A tryptophan ends the chain of this target, a YugN-like family protein, and lies in a site that mixes aromatic rings with charged side chains. The binder is a nanobody, a single antibody domain, and each candidate is a variant of the parent, meaning the best design up to that point. Nothing here has been tested at the bench: the structures and the effects on binding all come from computation.

The target: MRFEATEFESLKVDLNRLDDIMESHGLVRAGQWDYERVTYDRKFEIREGIFYLRIQGLAVEGDVGKHDAVIQLMTPLLGKHYYPHGVEYGEGEEFPKHLVTSCEKLLADVKKDATNFAW

The starting nanobody: QVQLQESGGGLVQAGGSLRLSCAASAALSDFLSIGWYRQAPGKERAAAAAAYSDGRTRAADSVKGRFTISRDNAKNTVYLQMNSLKPEDTAVYYCAALSSSRSRQNYWGQGTQVTVSS

Co-folded model of the target and the binder:
């Protein structure tokens, strides 16, 4: 699932700031090491399964390895974990309404915090 | 607990200059970043300039060439030199620091008003 209405792509934030903001909302650095991309995930373990809220960003100045990068945020994703294959972020997945609502509230709070530090 | 104290704000005519100071109660080497954020009336707070622990600096596109951030490590103080000021630079200017500690402490000053008259 994609959260297009959040308009995260309008935000550019320093990587160090973004790490602090995301951690304060329970999102942790995830995924493989990459010079161009940062990934933040929050796990939800609920009765319907295991889900991940994913927020990614691309370095528009510097690179992720140097920790001085400026990151342009990407549209947030919600995916379901399928044992043993991993998380699916594709189209056509059904998500519990209470989970989607919780993610929308969390993303609004993240956007507010990121906006206060945006370039 | 780190304290940040801004000073140097005031009223200035367009084309004029001001120098803001942010005095920290801790060594500047304790911060991953320290910089200036501004909030104009009715607008969101936005970054104006930042200094990083590796000595690099950055300025927003709207102030590039006019604003220069610098530091005095001996005084634990960061400066914002604002030149060629415009009415659209009118804002409350906040100093903010992000600690290098694992606890990720973010500190804000109380802000200083800059008013640029036409």
């Amino acid at each position: 699932m994609r959260f297009e209405a959040t308009e995260f792509e309008s935000l550019k934030v320093d990587l160090n700031r973004l790490d602090d903001i995301m951690e304060s909302h329970g999102l942790v650095r995830a995924g493989q090491w990459d010079y161009e991309r940062v990934t933040y995930d929050r796990k939800f373990e609920i009765r319907e399964g295991i889900f991940y809220l994913r927020i990614q960003g691309l370095a528009v100045e510097g690179d992720v390895g140097k920790h001085d990068a400026v990151i342009q945020l990407m549209t947030p994703l919600l995916g379901k974990h399928y044992y043993p294959h991993g998380v699916e972020y594709g189209e056509g997945e059904e998500f519990p309404k209470h989970l989607v609502t919780s993610c929308e509230k969390l993303l609004a709070d993240v956007k507010k915090d990121a906006t206060n530090f945006a370039w | 607990q780190v304290q940040l104290q801004e000073s140097g704000g005031g009223l200035v005519q367009a084309g004029g200059s001001l120098r803001l100071s942010c005095a920290a109660s801790a060594a500047l080497s304790d911060f991953l970043s320290i910089g200036w954020y501004r909030q104009a009336p009715g607008k969101e707070r936005a970054a104006a300039a930042a200094a990083y622990s590796d000595g690099r600096t950055r300025a927003a596109d709207s102030v590039k060439g006019r604003f220069t951030i610098s530091r005095d490590n001996a005084k634990n103080t960061v400066y914002l030199q604002m030149n060629s000021l415009k009415p659209e630079d009118t804002a409350v200017y906040y100093c903010a620091a992000l600690s290098s500690s694992r606890s990720r402490q973010n500190y804000w000053g109380q802000g200083t008003q800059v008013t640029v008259s036409s």

Residues are numbered straight along each chain, without an antibody numbering scheme. In the starting model, the target's terminal W119 touches binder residues A47, A50, R58 and A60, and the nearby target F117 meets the binder's framework. The binder's CDR2 loop faces the acidic target residues D14, E61 and D68, while its CDR3 loop lies against a target helix bearing N16, R17 and D20.

What does R58H do in the binder's CDR2? The candidate ranks far lower than the parent. The arginine forms salt bridges with target D14 and E61 while resting against V70 and W119. Histidine is shorter and mostly neutral, so it probably cannot serve both the acids and the nonpolar surface. The model finds no reliable placement for this candidate.

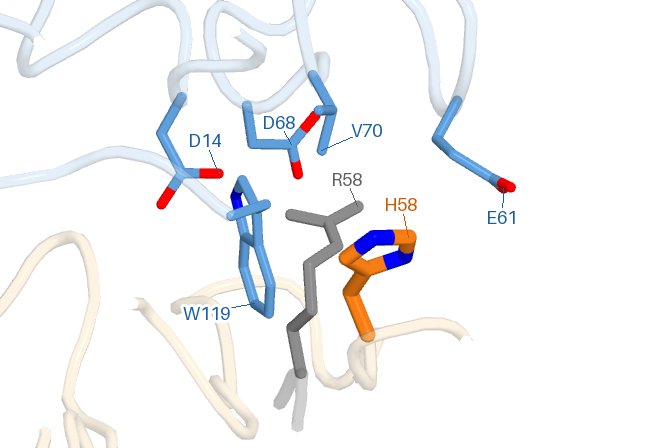
R58H beside target D14, E61, D68, V70 and W119, with the old side chain in gray, the new one in orange and the target's residues in blue. Here and below, any dashes link polar atoms that lie close in one sampled model; the description keeps to bonds found in a majority of the models.

How does R104G, in the binder's CDR3, compare? Predicted affinity is much lower. R104 lies against target D20, on a stretch that also carries the acids D19 and E23. Glycine gives up both the side chain and its positive charge, and it loosens the backbone. Any of these could matter, and the predicted complex is too uncertain to tell them apart.

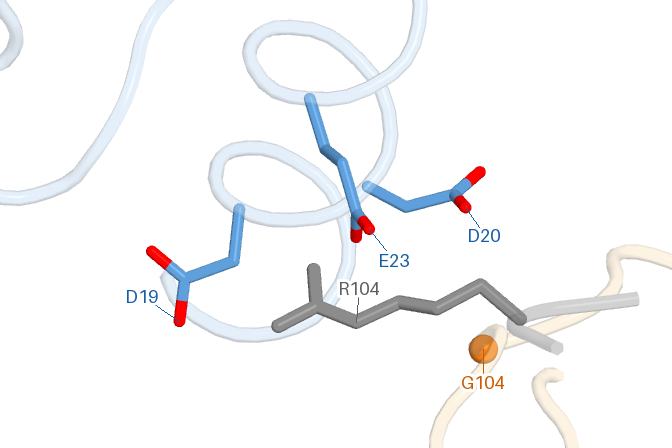
R104G near target D19, D20 and E23.

What about L32I, in CDR1? It ranks about level with the parent. The binder's leucine only grazes target N16, whereas isoleucine settles against it. The two side chains are equally large and both nonpolar, and the closer fit at this polar residue seems to add little. The parent keeps its leucine.

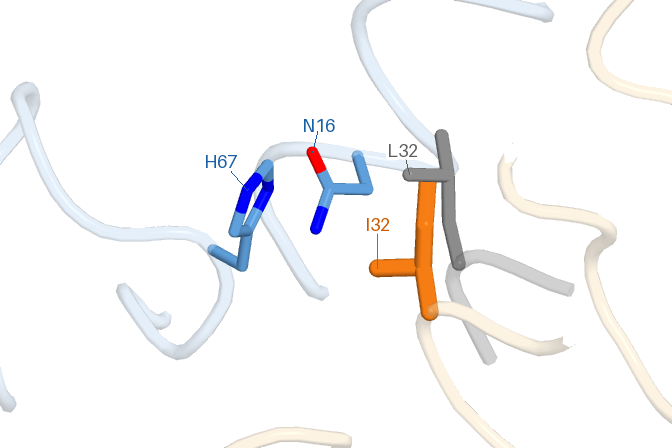
L32I with target N16 and H67.

Does A96E, at the base of CDR3, make a difference? Predicted affinity is essentially unchanged. Alanine scarcely reaches target R17, and glutamate forms a salt bridge with it. Binder S33 also gains a hydrogen bond to R17, while binder N106 loses one. The target's arginine may simply be trading partners, at the added cost of stripping water from a charged group. The change is not kept.

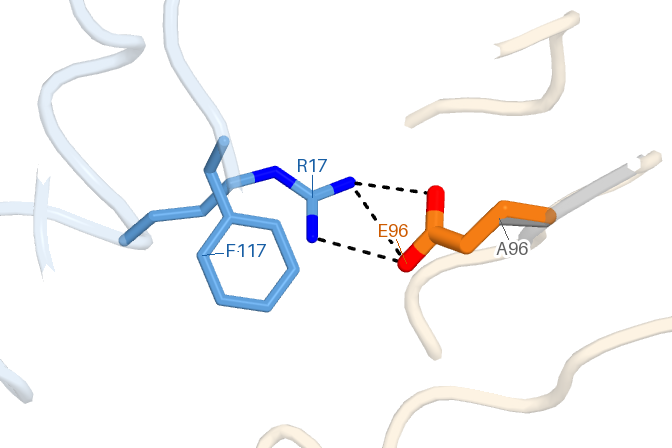
A96E with target R17 and F117, the old binder laid onto the new pose.

Where does R58G land? It ranks far below the parent. With no side chain at binder position 58, nothing there can pair with target D14 and E61 or cover V70 and W119. Losing both roles is the likely cause, although the model yields no trustworthy complex to inspect.

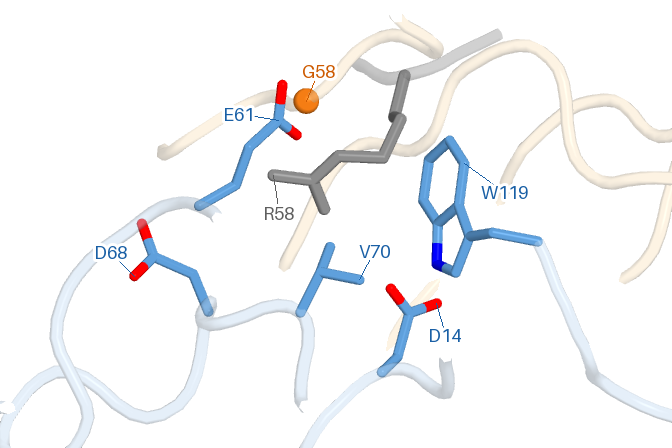
R58G with target D14, E61, D68, V70 and W119.

What follows from Y52A, in the binder's CDR2? Predicted affinity is far lower. The tyrosine lies against target D14 and hydrogen-bonds to it, offering a broad ring and a polar tip in one side chain. Alanine's methyl group can replace neither, which may be why this candidate has no convincing bound arrangement.

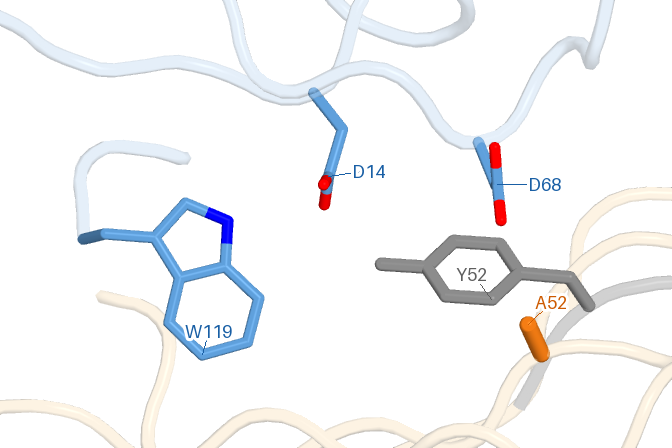
Y52A with target D14, D68 and W119.

And A50L, also in CDR2? The ranking hardly moves. Leucine rests on target W119, as alanine does, and elsewhere binder L32 comes into contact with target N16. A nonpolar side chain is a natural partner for a tryptophan ring, but this larger one brings no evident benefit, so the parent stays as it is.

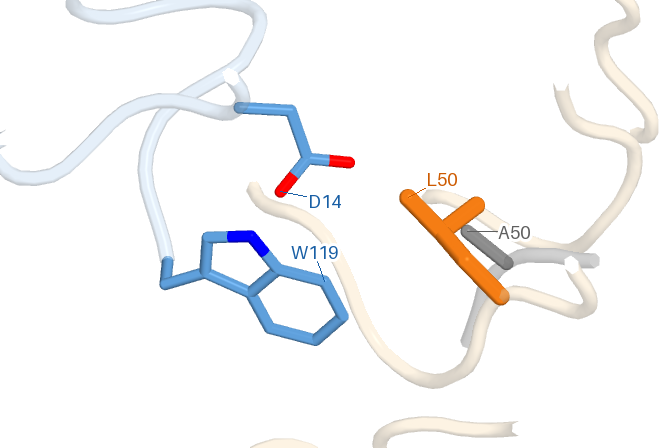
A50L with target D14 and W119.

How does CDR3 respond to R104P? This candidate ranks much lower and cannot be placed on the target with confidence. Proline stiffens a backbone where glycine frees it, yet the two fare alike. That points toward what they have in common, the loss of the long, positive side chain beside target D20, though each could also distort the loop.

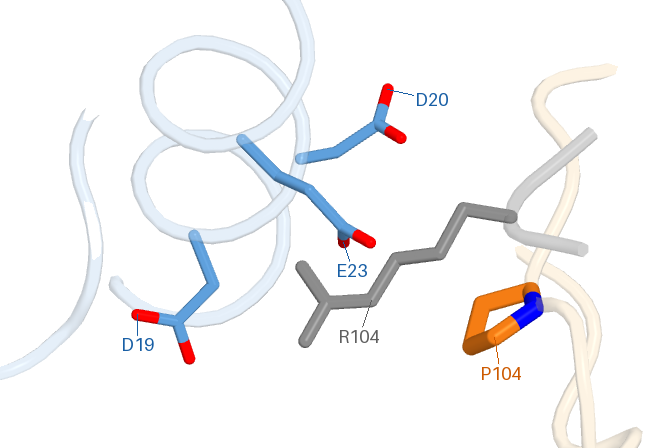
R104P near target D19, D20 and E23.

What is the effect of R58I? Predicted affinity is far below the parent's. In principle isoleucine suits target V70 and W119, but it is short, branched and unable to form the arginine's salt bridges with D14 and E61. No dependable pose emerges, suggesting that nonpolar bulk alone is too little at this binder position.

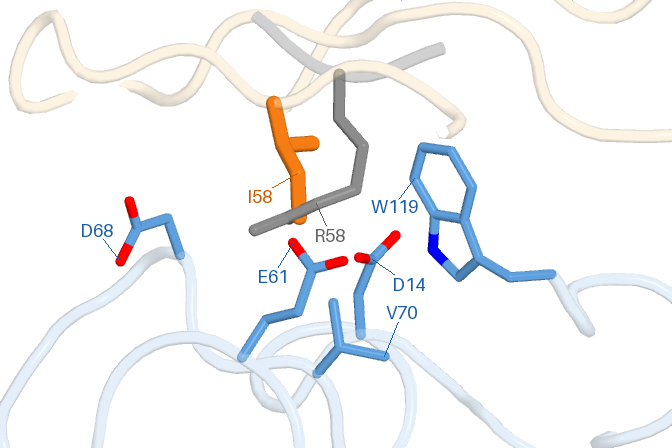
R58I with target D14, E61, D68, V70 and W119.

Where does R104L rank? It comes out far lower than the parent. Leucine keeps a sizeable side chain that might lie against target D20 as the binder's arginine does, yet the model cannot settle on a complex. Filling the space appears insufficient, and an oily group has little to offer an acidic surface.

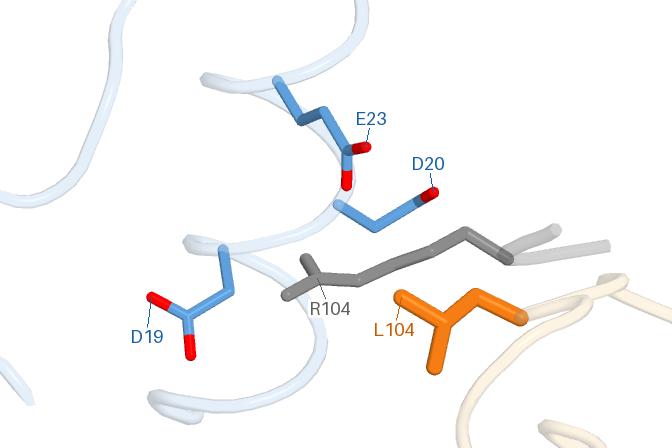
R104L near target D19, D20 and E23.

What does the model make of R104I? Predicted affinity is again much lower, and the binder's position is uncertain. Isoleucine branches closer to the backbone than leucine but has the same result. Every replacement so far removes the positive charge near target D20, so electrostatic attraction is a reasonable explanation, even though the parent shows only packing there and no salt bridge.

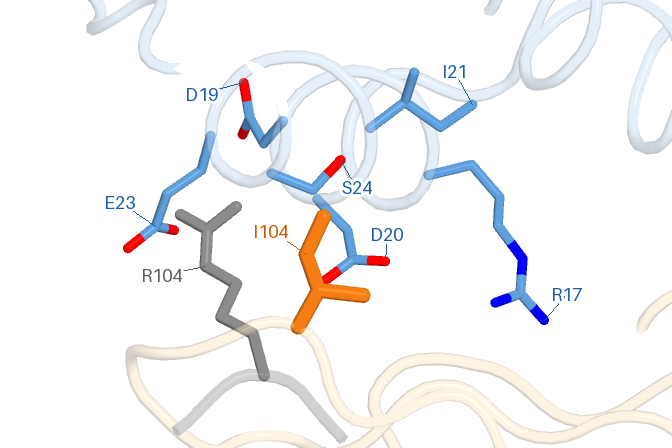
R104I, laid onto the earlier design's pose, with target R17, D19, D20, I21, E23 and S24.

How does R58K fare? It ranks far beneath the parent, with no reliable pose. Lysine keeps the positive charge, so charge alone does not seem to be what this binder position supplies. Arginine reaches farther and ends in a flat guanidinium group that donates hydrogen bonds in several directions. That shape probably lets it join target D14 and E61 while lying against V70 and W119.

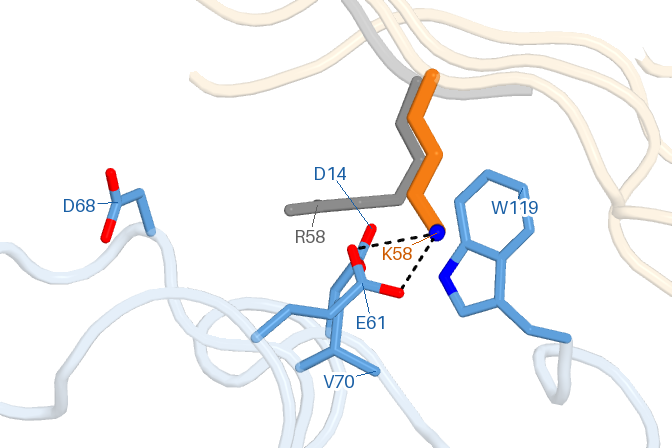
R58K with target D14, E61, D68, V70 and W119.

What happens with I34V, in the binder's CDR1? The candidate ranks higher and becomes the new parent. Neither isoleucine nor valine makes lasting contact with the target, but binder R58 now packs against target E61. Removing one carbon may let the nanobody's neighbouring strands and loops settle differently. The effect seems indirect, and the contacts do not establish its cause.

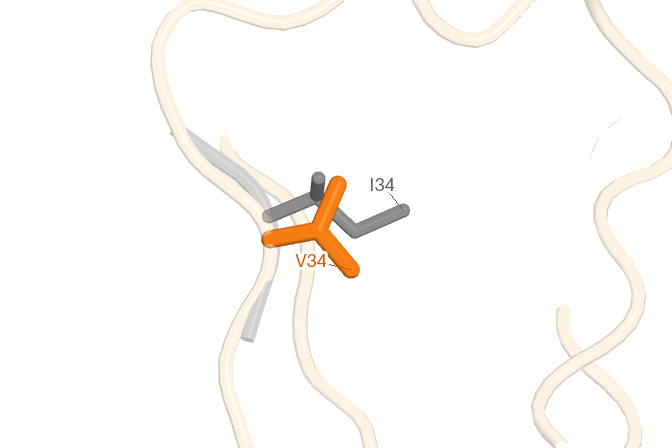
I34V, with no target residue close enough to be drawn.

What does A96W do to this parent? Predicted affinity is much lower. The binder's alanine just brushes target R17 and F117. A tryptophan could in principle stack with either, but the model produces no credible complex. Since glutamate was tolerated here in the earlier parent, the likely difficulty is fitting a large, rigid ring system into the available space.

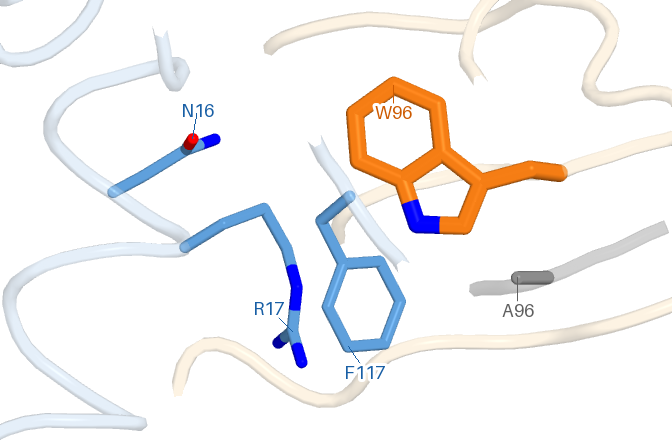
A96W with target N16, R17 and F117.

How does R58T compare? It ranks far lower. In the current parent, binder R58 packs against target E61, V70 and W119, forms salt bridges with E61 and D68, and hydrogen-bonds to the backbone of D68. Threonine has a hydroxyl group, but it is presumably too short to span these partners and has no charge for the acids. Its complex remains unresolved.

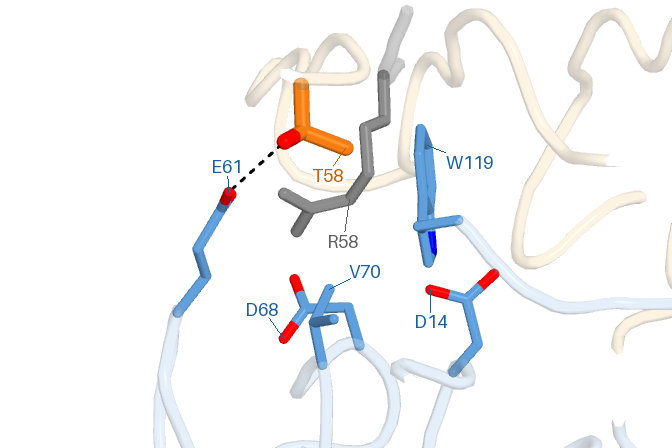
R58T with target D14, E61, D68, V70 and W119.

And what of R58N? Predicted affinity is far lower here too, and no placement is convincing. Asparagine has a flat group that donates hydrogen bonds, but it is neutral and sits close to the binder's backbone. Taken with the other replacements, this suggests that the pocket around target E61, D68 and W119 needs arginine's reach, charge and shape together.

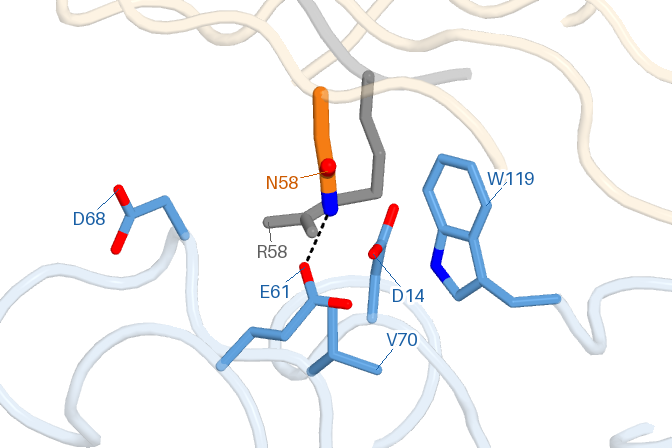
R58N with target D14, E61, D68, V70 and W119.

What comes of Y52D, in CDR2? It ranks lower than the parent. The binder's tyrosine hydrogen-bonds to target D14 and lies against both D14 and D68. Aspartate loses those contacts and puts a negative charge near D68, while binder R58 loses its packing on E61 and its salt bridge with D68. Repulsion may contribute, but neutral alanine also ranked lower, so the missing ring and hydroxyl are the likelier common cause.

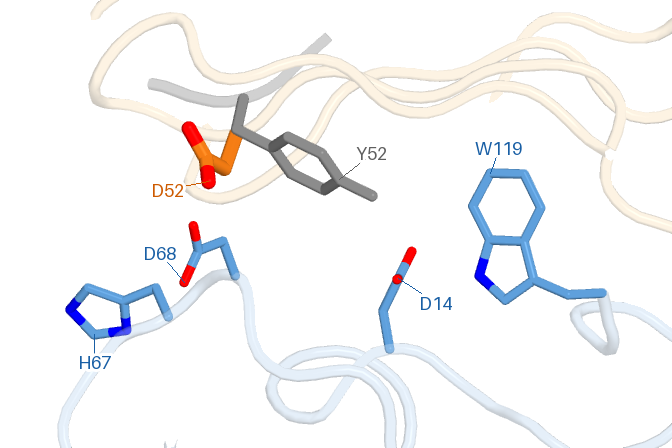
Y52D with target D14, H67, D68 and W119.

Does A97E, in the binder's CDR3, alter the ranking? Predicted affinity is higher, and the change is carried forward. Glutamate, like the alanine before it, makes only glancing contact with target R17. A negative charge near that arginine could help from a distance, but no salt bridge appears, so the contacts leave the gain unexplained.

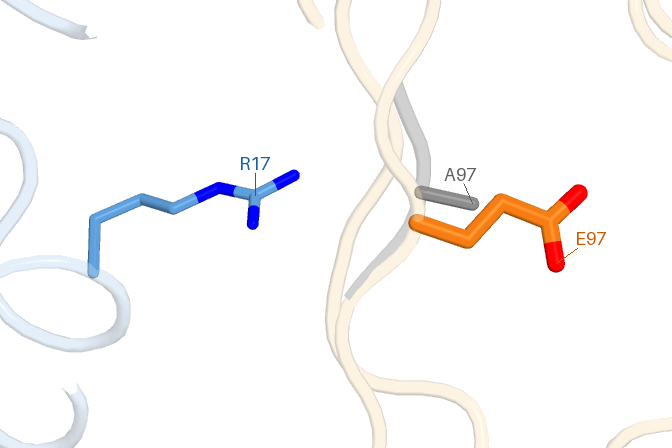
A97E with target R17.

What does A50V bring to CDR2? The candidate ranks higher and takes over as the parent. Valine rests against target W119, as alanine does. Elsewhere, binder E97 gains a hydrogen bond to target R17 involving the backbone, and binder R104 loses its packing on D20. Valine's compact branch may fit the tryptophan better than alanine or the longer leucine, although leucine was tried in a different parent and the shifts in CDR3 may also contribute.

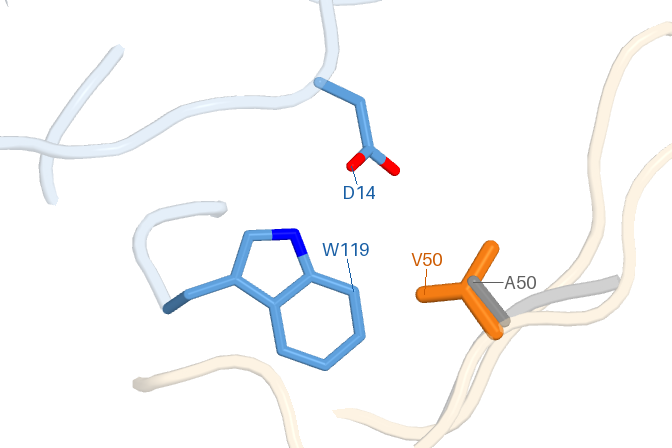
A50V with target D14 and W119.

The best design overall carries I34V/A50V/A97E. It ranks far higher than the starting nanobody, and its interface is modelled with confidence.

Its sequence: QVQLQESGGGLVQAGGSLRLSCAASAALSDFLSVGWYRQAPGKERAAAAVAYSDGRTRAADSVKGRFTISRDNAKNTVYLQMNSLKPEDTAVYYCAELSSSRSRQNYWGQGTQVTVSS

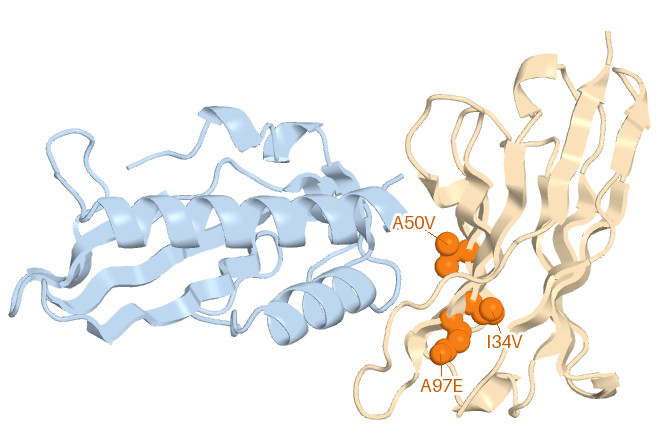
The whole final complex, with the target in pale blue, the binder in pale orange and the side chains that differ from the start as orange spheres.

So what does this target want from a binder? Above all, the predictions favor arginine at binder position 58, where it pairs with target E61 and D68 and lies against V70 and W119. Every replacement tried, even lysine, ranks far lower. They also favor tyrosine at binder position 52, with its ring against target D14 and D68 and a hydrogen bond to D14. Binder R56 adds a salt bridge to D68, though it was never varied.

At the target's aromatic end, the predictions favor a compact nonpolar side chain, valine, at binder position 50, joining A47 and A60 around W119. Binder Y37 and W108 cover target F117, and the backbone of binder A47 bonds to that of target A118. These framework contacts persist from start to finish, but their importance is untested.

Along the target helix, binder L98 lies against N16, R17 and D20, while binder E97 hydrogen-bonds to R17 and binder S103 to D20. The predictions favor glutamate at binder position 97 and, away from the interface, valine at 34. They also favor keeping binder R104, with the caution that its replacements were all tried in the starting design and its packing on D20 is absent from the final one.

The changes to avoid, by these predictions, are any loss of the binder's R58, a small or acidic residue at 52, a nonpolar residue or glycine at 104, and a bulky ring at 96. An added contact is not enough reason to keep a change, since both closer packing at binder position 32 and a new salt bridge at 96 leave predicted affinity about where it was.